Q: The target is a lipoyl-binding domain-containing protein from an unclassified Desulfotomaculum, possibly just one domain of it: MPEKIVTAPLPGLVKKILVSVGQNITDKLPVLIIEAMKMENMIYGRAKGIVKEIYVKEGQKVRAGDKLITIIAAD

The binder starts as this nanobody: EVQLVESGGGLVQPGGSLTLSCAASGFSVGDNVMAWYRQAPGKKRELVAGIEITGSTIYMDSVKGRFTISRDNAKNSVYLQMNSLRAEDTAVYYCARLYLNPNRPRSLSISWGQGTLVTVSS

Structure prediction before any mutation:
């Protein structure tokens, strides 16, 4: 099945998770917020589909490249 | 025990229509994300359409406007209305239940039906 993995583009603190497992998403919907260098960075799924798995919790520190969510892509 | 039983597949000419049905038991379709997947020969299984608990729907781009997913909670069933069928729609179609396993609450699990064959050919 075509799955897309969203990774952290930079290190930071997971400030908020904006989606739930099982939720329909589009490539224009932000999926979570990472706080880095006193700035909130919106992270996008870059796929249309269904959220399959969330690997992180609010308050968790992440490094660049860490897995954030997996999406079952509709295309 | 969880069962998903698909029906309604068959041979149809291009431009034709079929309605696929999925009768579910062991769970309520209205309490789960339900989906149709398909698998053409030699290809990976792919998501065709999904319906959330809220009723919100999603479709792969190539079927949008031609296929409609729906559910009937009273009959515990999910449907896929397929219109304007094309040769590329030929595949085995699977009903799927997407759910949260309590042991893995951050990851969806998938239960599959046995599949129903749709052949679109002149």
């Amino acid at each position: 099945m075509p799955e897309k993995i969203v990774t952290a583009p930079l290190p930071g603190l997971v400030k908020k998770i904006l989606v739930s497992v099982g939720q329909n998403i589009t490539d224009k919907l932000p999926v979570l917020i990472i706080e880095a260098m006193k700035m909130e960075n919106m992270i996008y799924g870059r796929a249309k589909g269904i959220v399959k798995e969330i690997y992180v919790k609010e308050g968790q520190k992440v490094r660049a490249g860490d897995k954030l969510i997996t999406i079952i892509a509709a295309d | 025990e969880v069962q998903l039983v698909e029906s309604g597949g068959g041979l149809v000419q291009p431009g034709g229509s079929l309605t696929l049905s999925c009768a579910a038991s062991g769970f309520s379709v209205g309490d789960n994300v339900m989906a149709w997947y398909r698998q053409a020969p030699g290809k990976k299984r792919e998501l065709v359409a999904g319906i959330e608990i809220t009723g919100s729907t999603i479709y792969m781009d190539s079927v949008k406007g031609r296929f409609t997913i729906s559910r009937d909670n009273a009959k515990n069933s999910v449907y896929l209305q397929m219109n304007s069928l094309r040769a590329e729609d030929t595949a085995v179609y699977y009903c799927a239940r997407l759910y949260l396993n309590p042991n893995r609450p951050r990851s969806l699990s998938i239960s599959w039906g046995q599949g129903t064959l749709v052949t679109v050919s002149s």

How does it sit on the target?

A: The prediction gives it no reliable placement. Every structure and outcome here is computed rather than measured, with changes in binding reflecting how a structure prediction model rates each mutant's interface. Numbering runs sequentially along each chain, not by an antibody scheme, and residues belong to the nanobody unless marked as the target's.

Q: What does I58->V, in CDR2, do?

A: It underperforms the starting design in silico. Valine keeps the branched shape with one carbon fewer, but neither version docks convincingly, so contacts cannot explain the loss. The starting design remains the template, the best design so far, on which each mutant is built.

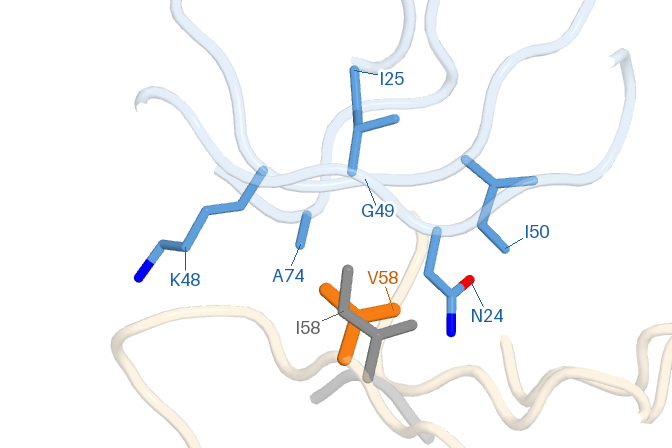
I58->V near target N24, K48 and I50, with the old side chain gray, the new one orange and target residues blue. Only one of the repeated predictions is pictured each time, with dashes for its possible hydrogen bonds; some don't hold up in repeat predictions, and the text doesn't count them.

Q: And L108->I, in CDR3?

A: This also underperforms in silico and is dropped. The side chain's branch moves closer to the backbone, but with the placement still uncertain, no particular contact can be blamed.

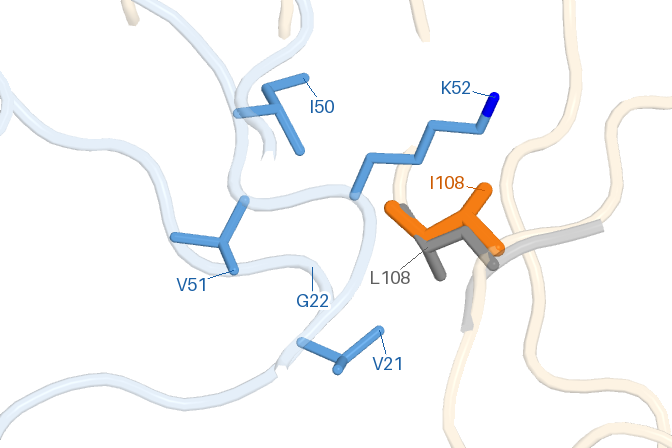
L108->I beside target V21, G22 and K52.

Q: What about E52->S, in CDR2?

A: It outperforms the template in silico and replaces it. The nanobody now has a well-defined pose, with S52 just grazing target N24. Since serine contributes so little contact, the gain probably comes from removing a long, negatively charged side chain that fits poorly here.

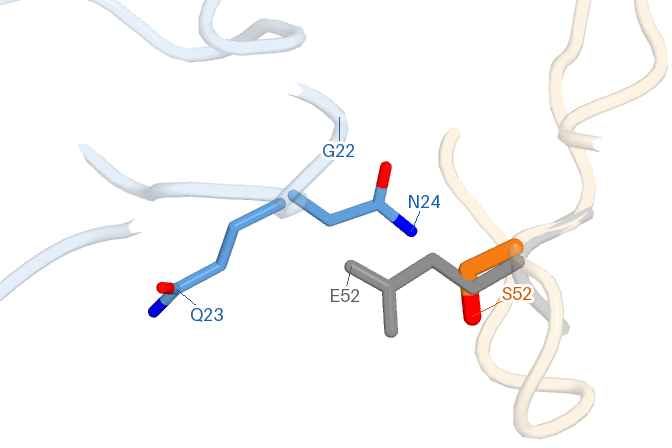
E52->S beside target G22, Q23 and N24.

Q: How does L98->I/R106->G, both in CDR3, fare?

A: It underperforms heavily in silico, and the pose becomes uncertain. In the template, L98 rests against target I50, while R106 pairs backbone to backbone with target I54, hydrogen-bonds to the backbone of target V56 and lies against target K57. Flexible glycine may loosen that pairing, and isoleucine may fit less well, but their effects cannot be separated.

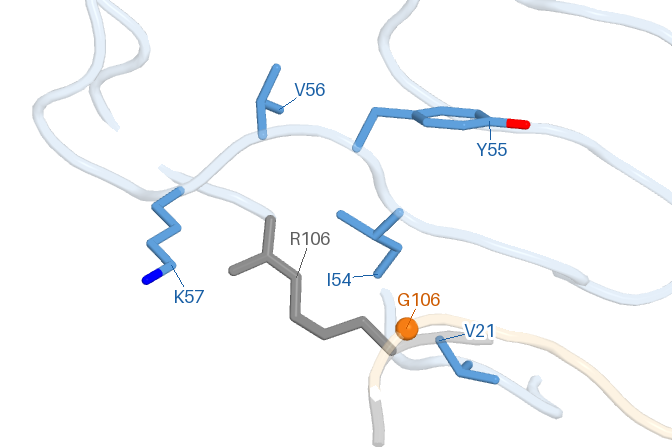
R106->G overlaid on the template's pose, near target I54, V56 and K57.

Q: What happens with I58->L?

A: It roughly ties in silico, so the template keeps I58. Isoleucine nestles against target N24, K48, G49, I50 and A74. Leucine loses target K48 and A74 but retains the rest, suggesting that a hydrophobic side chain of the same size preserves the packing that matters.

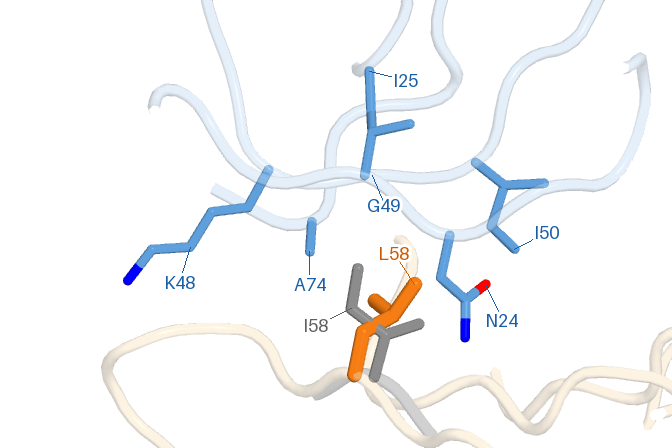
I58->L among target N24, K48, G49, I50 and A74.

Q: And S52->D/S107->F, spanning CDR2 and CDR3?

A: The pair underperforms in silico. S107 hydrogen-bonds to target E53, whereas phenylalanine can only lean on target K52 and E53. D52 still just grazes target N24. Elsewhere, M60 gains contact with target A74, but S56 loses a hydrogen bond to target N24. The added packing may not repay the lost hydrogen bonds.

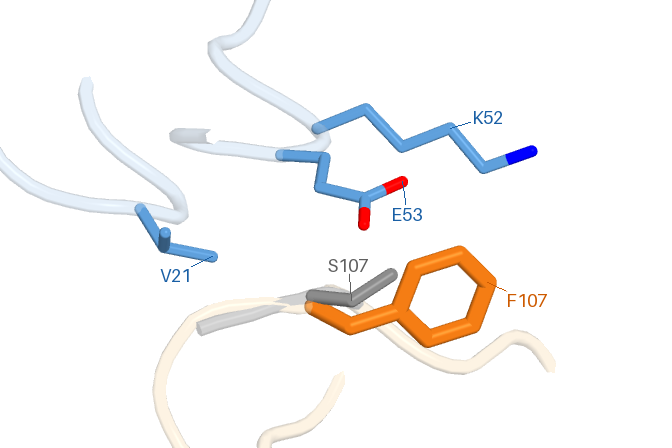
S107->F beside target V21, K52 and E53.

Q: What does I58->E/I110->L do?

A: In silico it underperforms by a wide margin, with no dependable pose. Glutamate puts a charge where I58 packs around target G49 and I50, a plausible cost. Changing CDR3's I110, which touches target M1, could also contribute.

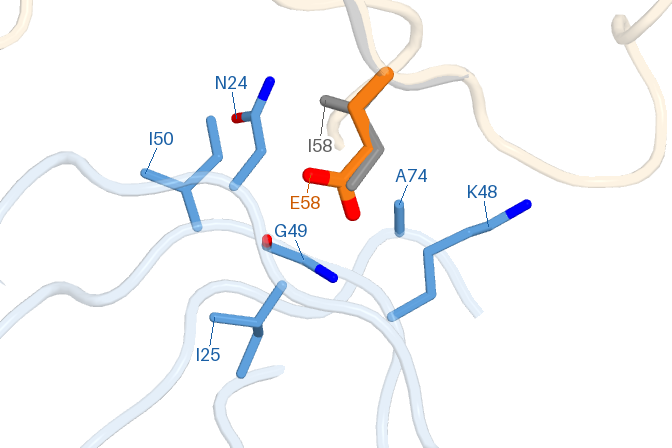
I58->E overlaid on the template's pose, near target N24, G49 and I50.

Q: And I58->D alone?

A: It too underperforms severely in silico and loses the defined pose, this time through one mutation. Although target K48 is nearby, the site appears to need isoleucine's nonpolar bulk, which a short, charged aspartate cannot supply.

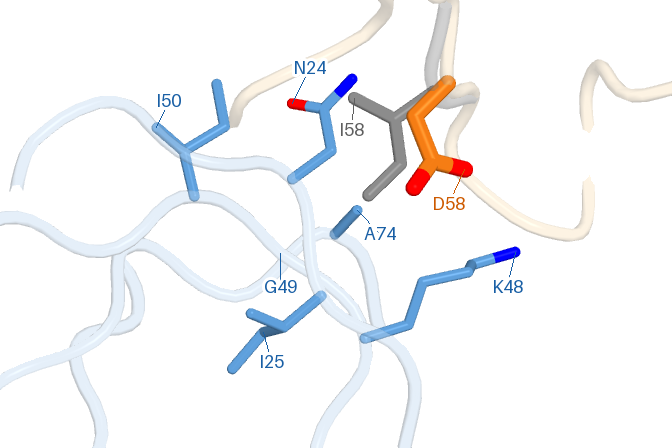
I58->D overlaid on the template's pose, near target K48, G49 and I50.

Q: What about S56->Y, also in CDR2?

A: This mutant greatly underperforms in silico. S56 hydrogen-bonds to target N24 through both backbone and side chain, and with tyrosine the nanobody no longer settles into place. Tyrosine's hydroxyl sits much farther out, and its ring probably crowds this close approach.

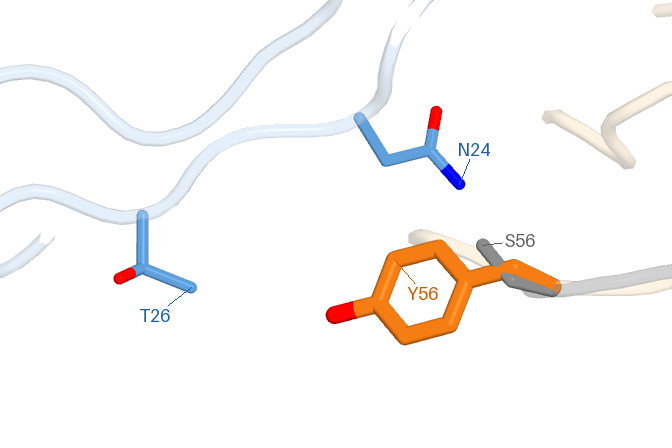
S56->Y overlaid on the template's pose, near target N24 and T26.

Q: How does T57->H/Y59->K, in the same loop, compare?

A: It underperforms in silico, leaving the template unchanged. T57 only brushes target N24, and Y59 uses its backbone to hydrogen-bond to target K48. The mutant's placement is uncertain, and these contacts do not reveal which mutation is responsible.

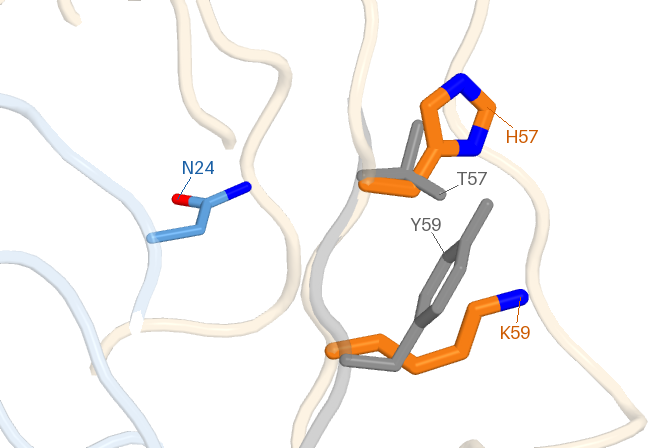
T57->H/Y59->K with target N24.

Q: And I58->F/R106->G?

A: It underperforms sharply in silico and has no trustworthy pose. Phenylalanine may be too large for the spot I58 fills, while glycine may loosen the backbone pairing with target I54. Both mutants containing G106 do very poorly, but neither isolates it.

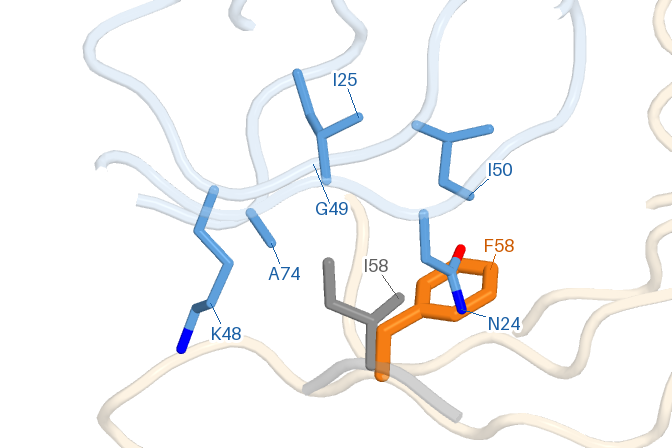
I58->F overlaid on the template's pose, near target N24, G49 and I50.

Q: What comes of Y59->K/S109->D?

A: It outperforms in silico, and both mutations join S52 in the template. K59 keeps the backbone hydrogen bond to target K48, and CDR3 position 109 has no persistent target contact before or after. I58 even loses touch with target A74, and L108 with target G22, so the contacts do not explain the gain. Lysine is evidently acceptable at 59 in this combination, which casts some suspicion on the earlier T57->H.

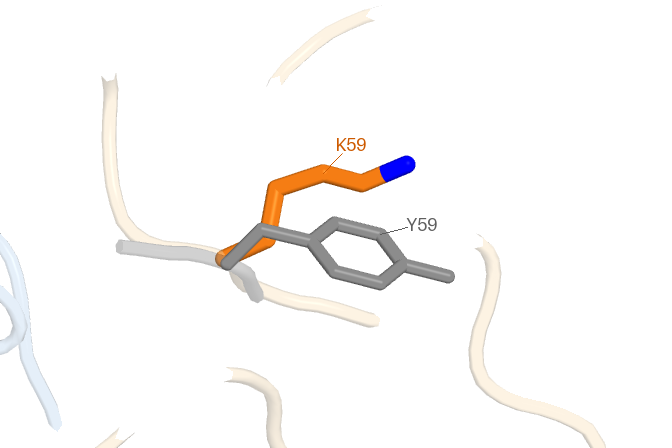
Y59->K, with no target residue close enough to be drawn.

Q: What about S52->D/S107->M?

A: Against the new template, it underperforms in silico. Methionine touches target E53 but cannot keep serine's hydrogen bond, and position 52 still only skims target G22 and N24. L108 regains target G22, while S56 again loses a hydrogen bond to target N24. That loss accompanies both D52 mutants, hinting that aspartate disturbs CDR2, though position 107 changes in both too.

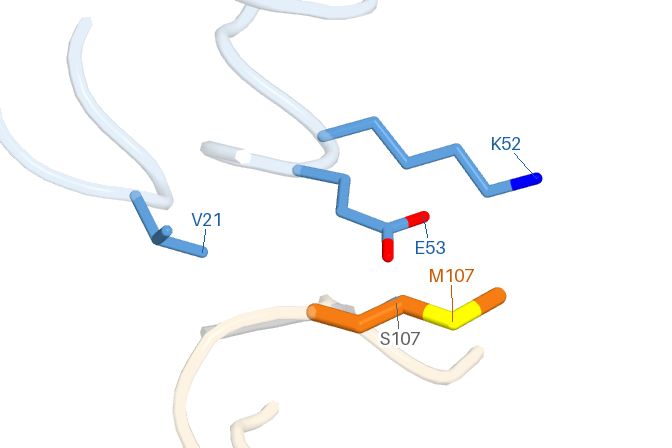
S107->M beside target V21, K52 and E53.

Q: And L98->Y/L108->M?

A: It underperforms badly in silico, and the docking becomes unreliable. In the template, L98 meets target I50, and L108 lies against target V21 and K52 while pairing with the latter's backbone. A bulky tyrosine or a more flexible methionine could spoil that fit.

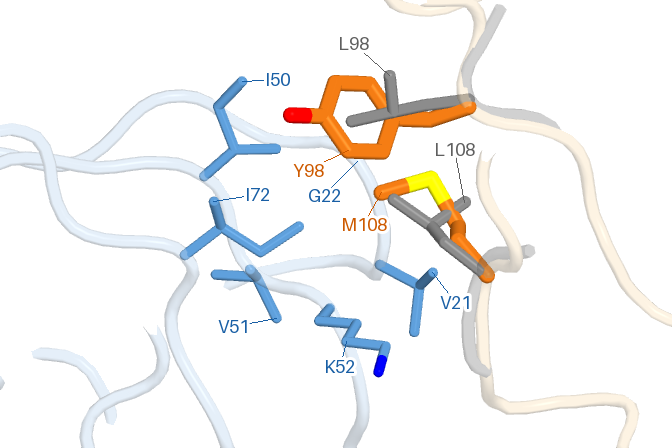
L98->Y/L108->M near target V21, I50, K52 and I72.

Q: What does R106->S do by itself?

A: The mutant underperforms in silico. Serine preserves the backbone pairing with target I54, but loses arginine's additional hydrogen bond to that backbone and its packing against target K57. Arginine's reach seems worth having despite the neighboring positive charge.

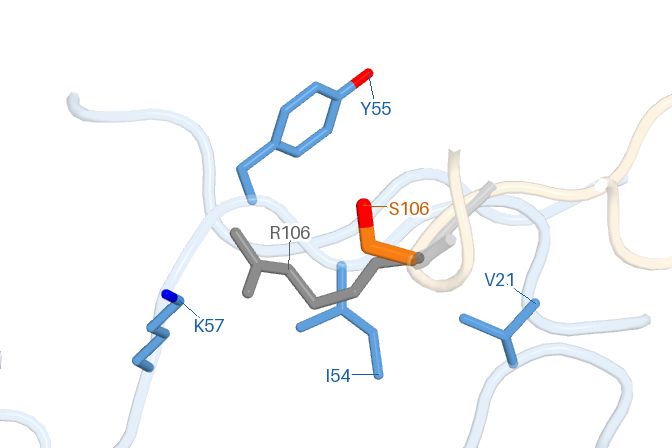
R106->S near target I54, Y55 and K57.

Q: How about I58->T/L108->V?

A: In silico, this pair strongly underperforms, with no clear placement. Both side chains shrink, and threonine adds polarity. Packing probably suffers around target G49 and I50, around target V21 and K52, or at both sites.

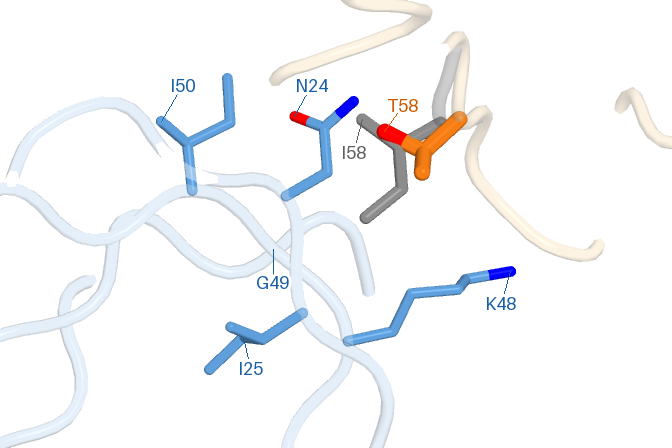
I58->T overlaid on the template's pose, near target N24, G49 and I50.

Q: And S52->N/L98->V?

A: It underperforms by a long way in silico and also lacks a settled pose. Valine may fall short of target I50, which L98 reaches, and asparagine may crowd the space beside target G22 and N24. Either could account for the drop.

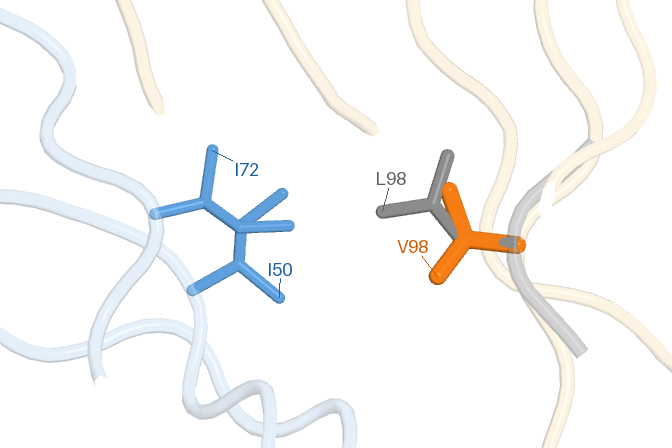
L98->V overlaid on the template's pose, near target I50 and I72.

Q: What happens with R104->N/S107->R, in CDR3?

A: It outperforms in silico and becomes the template. R104 has no lasting target contact, while N104 lightly touches target E53. R107 lies against that same glutamate, without serine's hydrogen bond. Placing a positive charge beside it may help, but no salt bridge is predicted there, and neither mutation can be credited alone.

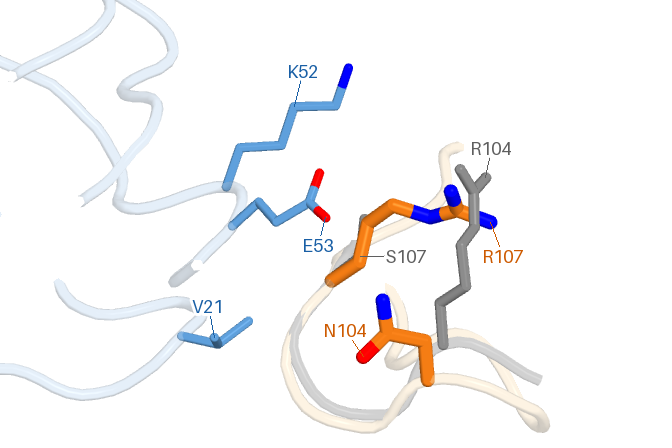
R104->N/S107->R near target V21, K52 and E53.

Q: Which design is best overall?

A: The one carrying E52->S/Y59->K/R104->N/S107->R/S109->D, which far outperforms the start in silico and has a confidently predicted interface: EVQLVESGGGLVQPGGSLTLSCAASGFSVGDNVMAWYRQAPGKKRELVAGISITGSTIKMDSVKGRFTISRDNAKNSVYLQMNSLRAEDTAVYYCARLYLNPNNPRRLDISWGQGTLVTVSS

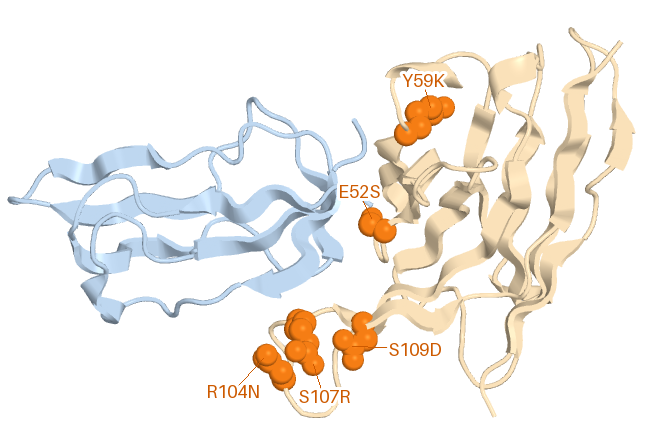
The whole final complex, with the target pale blue, the nanobody pale orange and side chains that differ from the start as orange spheres.

Q: What does this target want from a binder?

A: The predictions favor medium-sized aliphatic side chains over target I50 and V21. That means isoleucine or leucine at 58 and leucine at 98 against target I50, with L100 and L108 against target V21. Other modelled contacts, never varied here, extend the interface: CDR1's V33 meets target G22, and in the framework Y37 meets target M1, L47 covers target I50, I72 and A74, and D61 forms a salt bridge with target K48.

Around that packing, they favor hydrogen bonds from a small S56 to target N24, from the backbone at 59 to target K48, and from the backbones at 106 and 108 to the target strand at I54 and K52. Serine is preferred at 52 and arginine at 106, while arginine at 107, together with N104, suits target E53.

They argue against acidic residues at 58 and probably 52, a bulky ring at 56, and shortening R106. Reshaping L98 or L108 also looks unfavorable, though most of that evidence comes from paired mutations.